# Mutations in an antibody Fv modelled against a bacterial HTH-like domain-containing protein

The antibody covers a mostly helical surface of its target, a bacterial HTH-like domain-containing protein, along with the N-terminus and a nearby loop. This surface mixes charged side chains with hydrophobic ones. All structures and binding outcomes here are computed, and none has been tested by experiment.

Target sequence: MKFETLTAILNDMYFNSEEGEAVVMIHLFGIKYAKEIKACDASMKQLAVSAGLQESYGTEISKGVKLAKFVWPKP

Starting Fv: VH: QVQLVQSGAEVKKPGASVKVSCKASGYTSTRDFYHWVRQAPGQGLEWMGRIFTDIGTAKYAPRLQDRVTMTRDTSTSTVYMELSSLRSEDTAVYYCAREFFDSDSEMDVWGQGTTVTVSS VL: DVVMTQSPLSLPVTLGQPASISCKSSQSLLGYQGNNLLNWFQQRPGQSPRRLIYKASNRDSGVPDRFSGSGSGTDFTLKISRVEAEDVGVYYCMQDFQPPYTFGQGTRLEIK

Predicted complex (target, then binder):
């Protein structure tokens, strides 16, 4: 919904991740916030860059968004 | 209406820790940011950090990151701020404030403040 | 860190007269979607802060229309068209463009 809110959440999840789980947290971001991401009207690439991530991690966000149709995150 | 009710005043000695609670009532969401802001006597406002309650992840001000921890308990709609290794300059009123993450509901709700006094 | 600089720091005003407070940031606060990520807060004596303005120019719910925000990039202004007695307090700008979020030093508004 708000671009800056989504990028803040992604930044927090990525940079606060446990060792070896940074990309897992990008996937989890895409799973949990797929609806908000789709409504935001910004590219996955722009979300990644604005969150302080590598541009190529836009692909990992997209994978998470696609997974949202098939999985539930733990509470 | 959302209200934020904070825990009561605390008096601490240097070197101790303090944990301040902030309980939300009324309309609440697991997808909000809760900020902690402090104000030393006669001084301005200092942002300490924020917690996103959906994931429980936090971002801290770099000046405080080694001493501050923010947590939440979703079952009680409560967030916590713990500050360790207290110094006299940590004497302040500590506020929690909610930021609603959904873009078009820009509500800014502040707690009443919690006075923490650090004295030897 | 983004440095927020307010002026004036003290603002005595006659009741019914306008007031204007400046806030300057050390870098642009223009967000990706074209919003300026600048907030204005009011702190009345003995009270918690209250947000007045978000995204530089949007009034929060319940904020009187005599308050208005303007500006973009690095230069922002809060205006009160006609100062009332309840407007006494300290006014802070704050950026939420990037952590750490930072406040201006505050502007104390007093009735003279």
């Amino acid at each position: 919904m708000k671009f800056e809110t989504l990028t803040a959440i992604l930044n927090d999840m990525y940079f606060n991740s446990e060792e070896g789980e940074a990309v897992v947290m990008i996937h989890l971001f895409g799973i949990k916030y797929a609806k908000e991401i789709k409504a935001c009207d910004a590219s996955m690439k722009q979300l990644a860059v604005s969150a302080g991530l590598q541009e190529s991690y836009g692909t990992e966000i997209s994978k998470g968004v696609k997974l949202a149709k098939f999985v539930w995150p733990k509470p | 209406q959302v209200q934020l009710v904070q825990s009561g005043a605390e008096v601490k000695k240097p070197g101790a820790s303090v944990k301040v609670s902030c309980k939300a009532s009324g309309y609440t969401s697991t997808r909000d940011f809760y900020h902690w802001v402090r104000q030393a006597p006669g001084q301005g406002l200092e942002w300490m950090g924020r917690i996103f309650t959906d994931i429980g992840t936090a971002k801290y001000a770099p000046r405080l990151q080694d001493r501050v921890t923010m947590t939440r308990d979703t079952s009680t709609s409560t967030v916590y701020m713990e500050l360790s290794s207290l110094r006299s300059e940590d004497t302040a009123v500590y506020y929690c404030a909610r930021e609603f993450f959904d873009s078009d509901s820009e509500m800014d709700v502040w707690g009443q403040g919690t006075t923490v006094t650090v004295s030897s | 860190d983004v440095v927020m600089t307010q002026s004036p720091l003290s603002l005595p005003v006659t009741l019914g007269q306008p007031a204007s407070i400046s806030c300057k940031s050390s870098q642009s606060l223009l967000g990706y979607q074209g919003n300026n990520l600048l907030n204005w807060f009011q702190q009345r004596p003995g009270q918690s802060p209250r947000r007045l303005i978000y995204k530089a120019s949007n009034r929060d719910s319940g904020v009187p229309d005599r308050f208005s925000g303007s500006g973009s990039g690095t230069d922002f202004t809060l205006k009160i068209s006609r100062v009332e007695a309840e407007d006494v307090g300290v006014y802070y700008c704050m950026q939420d463009f990037q952590p750490p979020y930072t406040f201006g030093q505050g502007t104390r508004l007093e009735i003279k």

HC and LC mark residues of the antibody's heavy and light chains. Numbering is sequential along each chain shown.

## Round 1. HC F52P + HC D102M

HC F52 in CDR-H2 rests against target I9 and Y33, while HC D102 in CDR-H3 only grazes target M1. The predicted outcome is a large loss of binding. The variant cannot be placed reliably on the target. Proline removes an aromatic surface and may distort the loop, making it the likelier cause, though the two mutations are not separated.

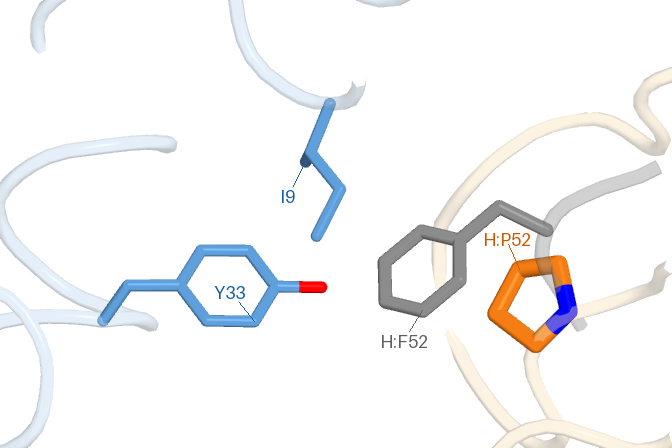
HC F52P is shown beside target I9 and Y33, with the old side chain gray, the new one orange and target residues blue. Dashes in these pictures mark polar contacts in a single prediction; a bond that most other predictions lack is treated as absent in the text.

## Round 2. HC R50L + HC I55L

In CDR-H2, HC R50 forms a salt bridge with target D12, and HC I55 lies against target M13 and K32. The variant is predicted to be a far worse binder than the starting design. No dependable binding mode emerges. Leucine at HC 50 cannot pair with the aspartate, which plausibly matters more than the conservative change at HC 55.

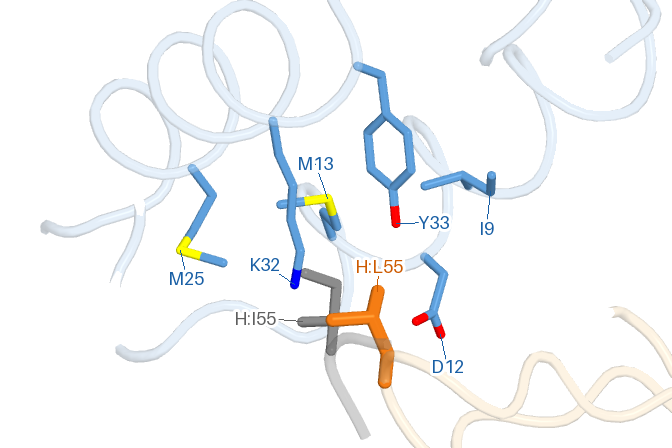
HC I55L is shown with target I9, D12, M13, M25, K32 and Y33.

## Round 3. HC T57N

HC T57 in CDR-H2 sits against target D12. Modelled engagement of the target wanes with this mutation. Asparagine still touches the same aspartate, so the contacts do not explain the decline.

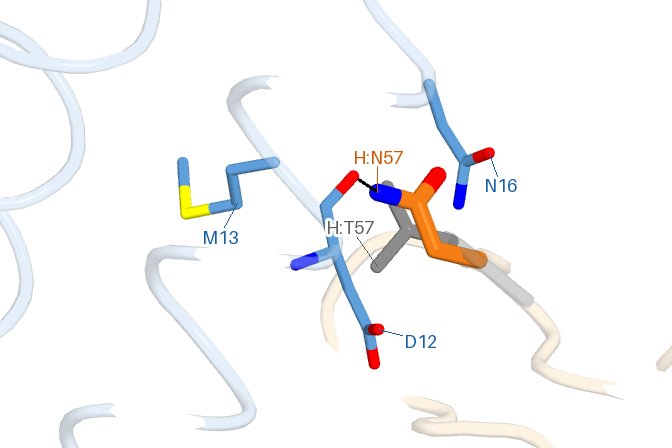
HC T57N is shown with target D12, M13 and N16.

## Round 4. HC R50Y + HC S103W

HC R50 pairs with target D12, and HC S103 in CDR-H3 brushes target M1 and K2. The computed result is a large loss of binding, and the antibody's placement becomes uncertain. A second uncharged replacement at HC 50 again suggests that the salt bridge matters, although the bulky tryptophan could also interfere.

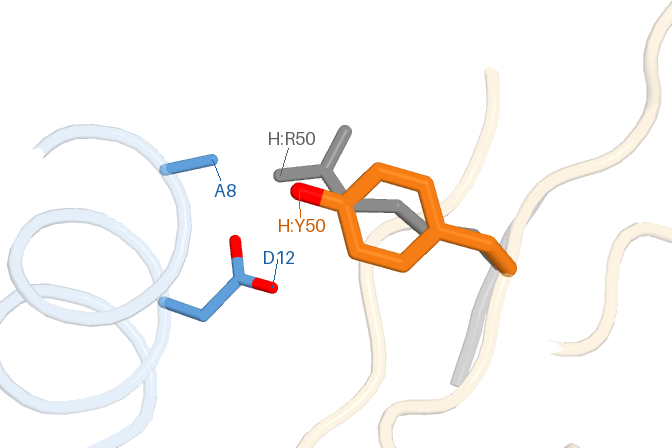
HC R50Y is overlaid on the earlier design's pose, with target A8 and D12.

## Round 5. HC R31P + HC D54K + HC A58H

HC R31 in CDR-H1 pairs with target E36, touches target Y33 and hydrogen-bonds to the backbone of target K32. In CDR-H2, HC D54 pairs with target K32 and bonds to target Y33, while the HC A58 backbone bonds to target N16.

This variant is expected to bind far worse than the starting design. Its position is too uncertain to assign contacts. The likely cause is the removal of two salt bridges, compounded by a new positive charge facing target K32.

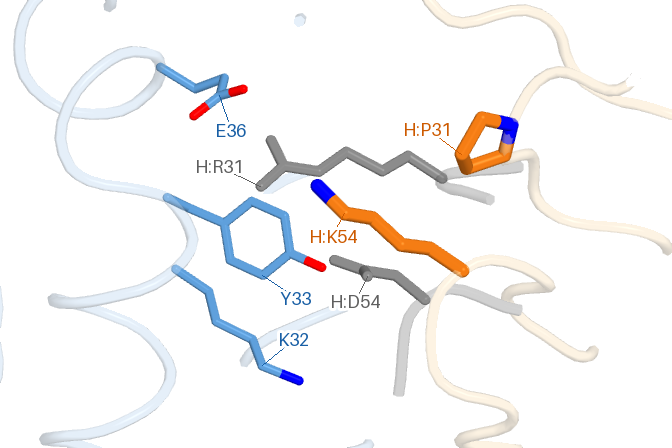
HC R31P and HC D54K are shown with target K32, Y33 and E36.

## Round 6. HC A58M + HC S103Y

HC A58 meets target N16 through its backbone, and HC S103 scarcely reaches target M1 and K2. Predicted engagement persists essentially unchanged, so the starting design is retained.

Methionine keeps the backbone bond, and tyrosine finds no lasting contact. Nearby, HC T57 reaches target M13 and HC K59 reaches target N11 and D12, without evident benefit. Both mutations are probably tolerated because neither original side chain contributes much.

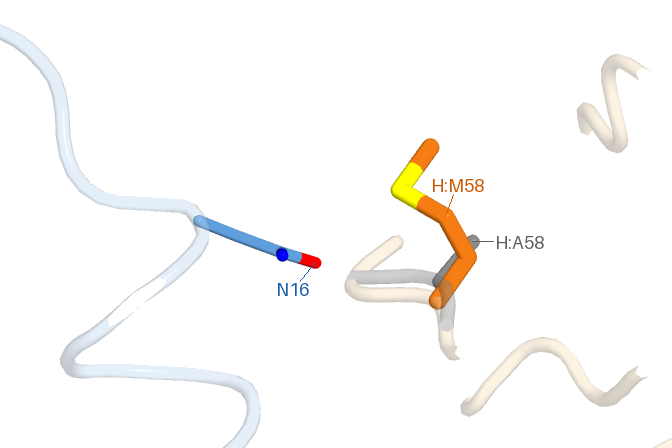
HC A58M is shown with target N16.

## Round 7. HC A58T + LC F97L

HC A58 supplies the backbone bond to target N16, whereas LC F97 in CDR-L3 has no stable target contact. The predicted outcome is a gain in binding, and this variant becomes the best design so far.

Threonine preserves the bond, and leucine stays off the target. HC K59 gains a hydrogen bond to target N11 and contact with target D12, and HC E106 settles against target K2. Subtle loop adjustment may be responsible, but the HC K59 contacts also appear in round 6, and neither mutation can be credited alone.

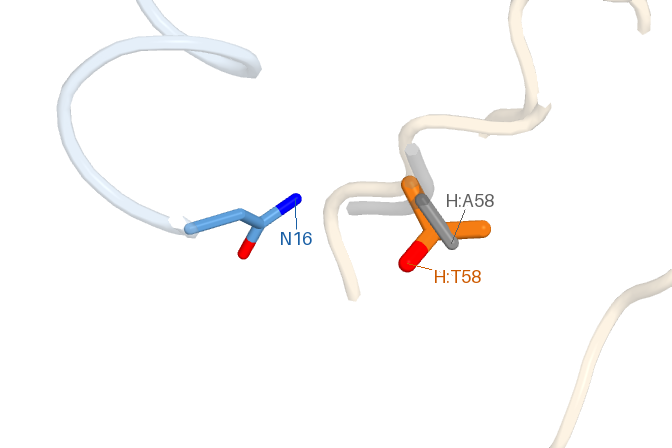
HC A58T is shown with target N16.

## Round 8. HC E99F

HC E99 in CDR-H3 makes only glancing contact with target K2 and T5. The variant is modelled as a better binder than the best design so far and is carried forward.

The phenylalanine itself holds no target contact. Instead, HC F101 gains target E4 and A8, and HC D102 meets target K2, while HC E106 loses its packing and salt bridge with that lysine. The benefit therefore seems indirect, perhaps from a reshaped CDR-H3.

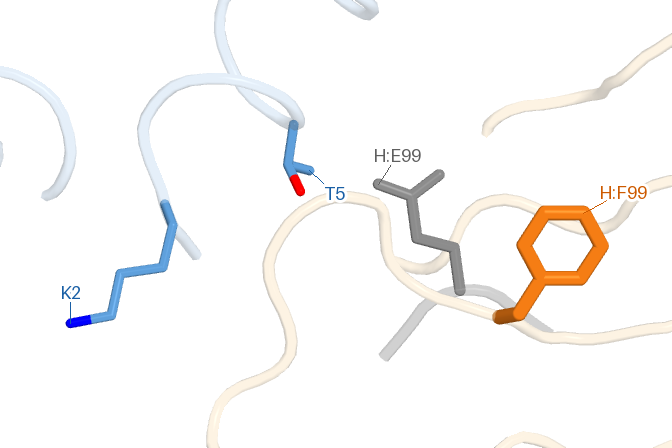
HC E99F is shown with target K2 and T5.

## Round 9. HC I55Q + HC T57F + LC Q33F

HC I55 contacts target M13 and K32, and HC T57 now hydrogen-bonds to target N16 and the target D12 backbone. LC Q33 in CDR-L1 touches target F3 and bonds to the target D41 backbone. Computed engagement falls sharply.

HC Q55 keeps its neighbours and bonds to target Y33. HC F57 lies against target M13, N16 and M25, and LC F33 against target F3, A42 and Q46. However, both rings forfeit hydrogen bonds, and HC R50, K59 and F101 each lose packing. The added bulk may displace the surrounding interface.

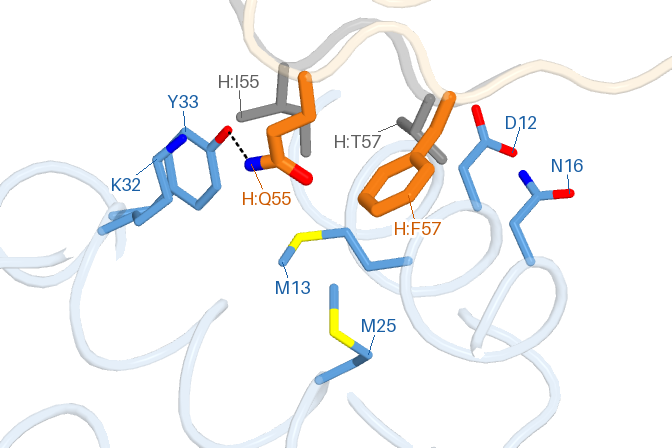
HC T57F and HC I55Q are shown with target D12, M13, N16, M25, K32 and Y33.

## Round 10. HC F33S + HC R50K

HC F33 in CDR-H1 covers target T5, A8 and I9, and HC R50 touches target A8 while pairing with target D12. The outcome is a large predicted loss of binding, with no reliable arrangement of the complex. Serine probably leaves the hydrophobic patch uncovered, and lysine may not reproduce arginine's geometry despite keeping its charge.

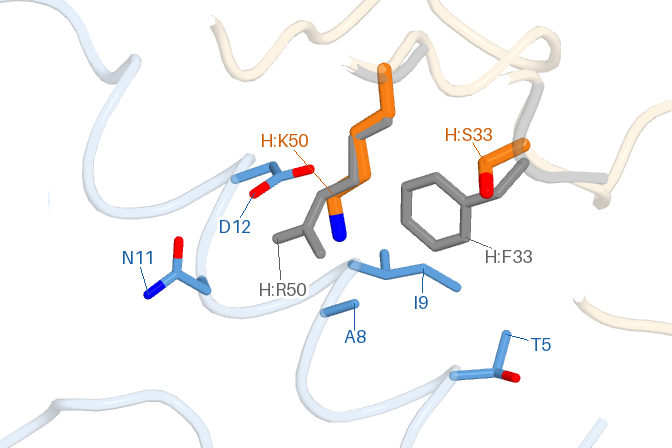
HC F33S and HC R50K are overlaid on the earlier design's pose, with target T5, A8, I9, N11 and D12.

## Round 11. HC D102S

HC D102 touches target K2 but lies near the similarly charged target E4. The variant is predicted to bind about as well as the best design so far and is not kept. Serine merely skims target E4, so relief of repulsion may offset the lost contact.

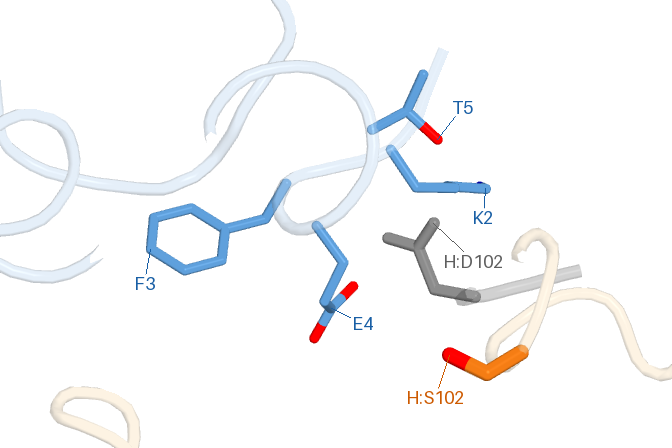
HC D102S is shown with target K2, F3, E4 and T5.

## Round 12. HC F99E + LC Q33N

HC F99 stays clear of the target, while LC Q33 contacts target F3 and bonds to the target D41 backbone. Modelled engagement weakens greatly.

The restored glutamate pairs with target K2 and bonds to target T5. Yet HC F101 shifts from target E4 and A8 to target M1 and E36, and HC D102 leaves target K2, supporting a loop-shaping role for HC 99. The shorter LC N33 keeps target F3 but loses the backbone bond, which may add to the cost.

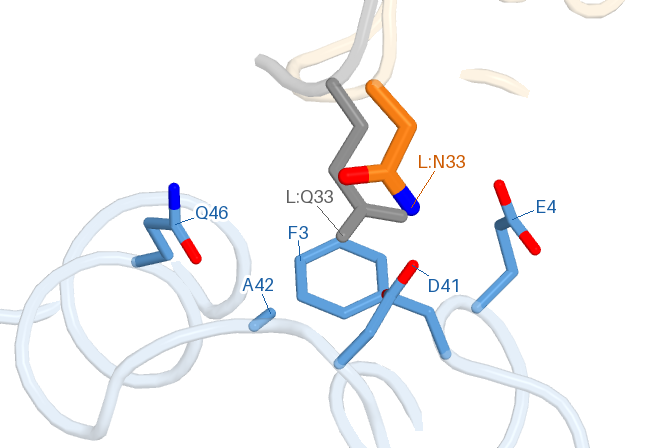
LC Q33N is shown with target F3, E4, D41, A42 and Q46.

## Round 13. HC I55V + HC E106G + HC M107I

HC I55 rests on target M13 and K32, whereas HC E106 and M107 in CDR-H3 have no persistent target contact. The computed outcome is a gain in binding, and all three mutations are carried forward.

Valine keeps both neighbours, and the other two positions remain off the target. HC T58 adds a hydrogen bond to target N16, while HC T57 trades its hydrogen bonds for packing against target M13 and N16. The smaller valine may let CDR-H2 settle differently, though changes within CDR-H3 could equally contribute.

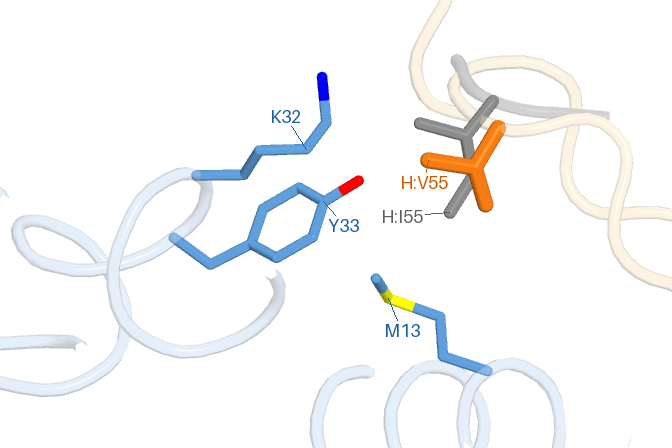
HC I55V is shown with target M13, K32 and Y33.

## Round 14. HC R31W + HC F101Y + HC D102N

HC R31 pairs with target E36, touches target M1 and Y33, and bonds to the backbone of the like-charged target K32. HC F101 covers target E4, T5 and A8, and HC D102 sits near target E4. The variant is expected to be a far worse binder than the best design so far.

Tryptophan contacts target M1, Y33 and E36 without arginine's polar bonds. Tyrosine loses hold of the target, and asparagine only grazes target K2. Packing also disappears between HC D104 and target K2, and between LC Y32 and target F3. These losses probably outweigh any relief of charge repulsion.

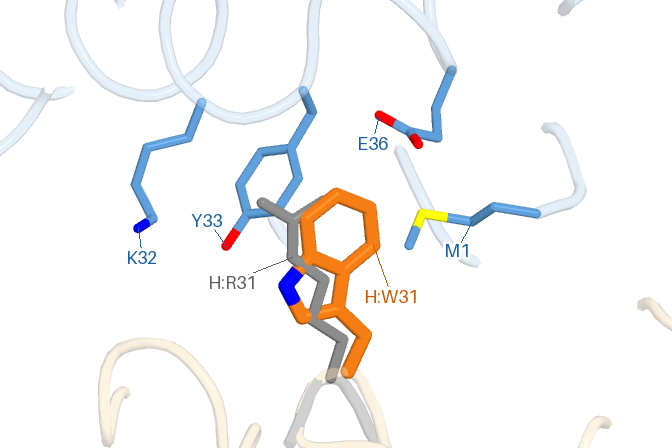
HC R31W is shown with target M1, K32, Y33 and E36.

## Round 15. HC F33Y

HC F33 lies across target T5, A8 and I9. Predicted engagement stays about the same, and the mutation is not kept.

Tyrosine preserves the packing and bonds to target D12 and the backbone of target A8 and I9. HC K59 also gains a salt bridge to target D12. The cost of stripping water from these polar groups may cancel their benefit.

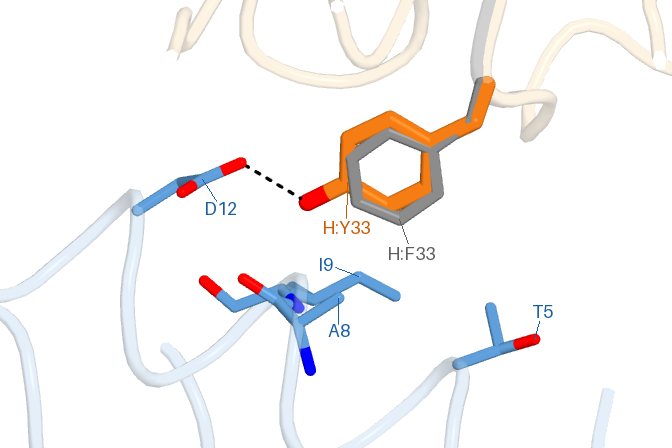
HC F33Y is shown with target T5, A8, I9 and D12.

## The final design and the target's preferences

The overall best design comes from round 13 and carries HC I55V + HC A58T + HC E99F + HC E106G + HC M107I + LC F97L. It is predicted to bind far better than the starting design, with a confidently modelled interface.

Final Fv: VH: QVQLVQSGAEVKKPGASVKVSCKASGYTSTRDFYHWVRQAPGQGLEWMGRIFTDVGTTKYAPRLQDRVTMTRDTSTSTVYMELSSLRSEDTAVYYCARFFFDSDSGIDVWGQGTTVTVSS VL: DVVMTQSPLSLPVTLGQPASISCKSSQSLLGYQGNNLLNWFQQRPGQSPRRLIYKASNRDSGVPDRFSGSGSGTDFTLKISRVEAEDVGVYYCMQDLQPPYTFGQGTRLEIK

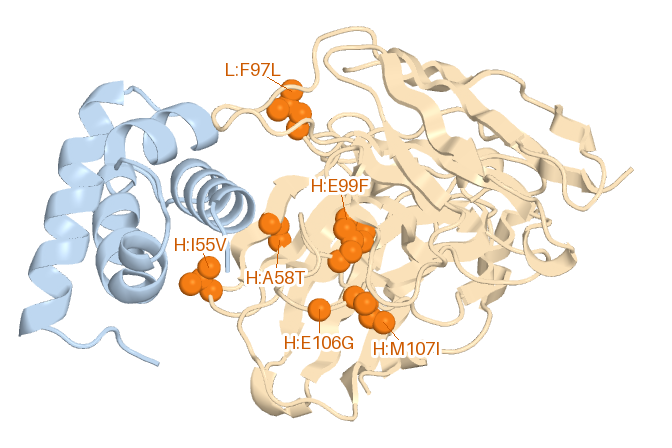
The final complex is shown with the target pale blue, the antibody pale orange and side chains that differ from the start as orange spheres.

The predictions favor aromatic residues at HC 33, 52 and 101, covering target T5, A8, I9 and Y33. Either phenylalanine or tyrosine suits HC 33. Around these rings they favor complementary charges: HC R50 with target D12, HC R31 with target E36, and HC D54 with target K32. The final model also pairs HC D104 with target K2 and LC K55 with target E4.

At the edges, the favored residues are a compact hydrophobic side chain at HC 55, threonines at HC 57 and 58 beside target N16, and LC Y32 and Q33 against target F3. Phenylalanine is preferred to glutamate at HC 99, apparently because it positions CDR-H3.

The predictions argue against breaking the salt bridges of HC 31, 50 and 54, putting proline at contact positions, replacing hydrogen-bonding residues with large rings, or using asparagine at HC 57. Apart from that last case, these cautions rest on combined mutations, so each position's share remains an inference.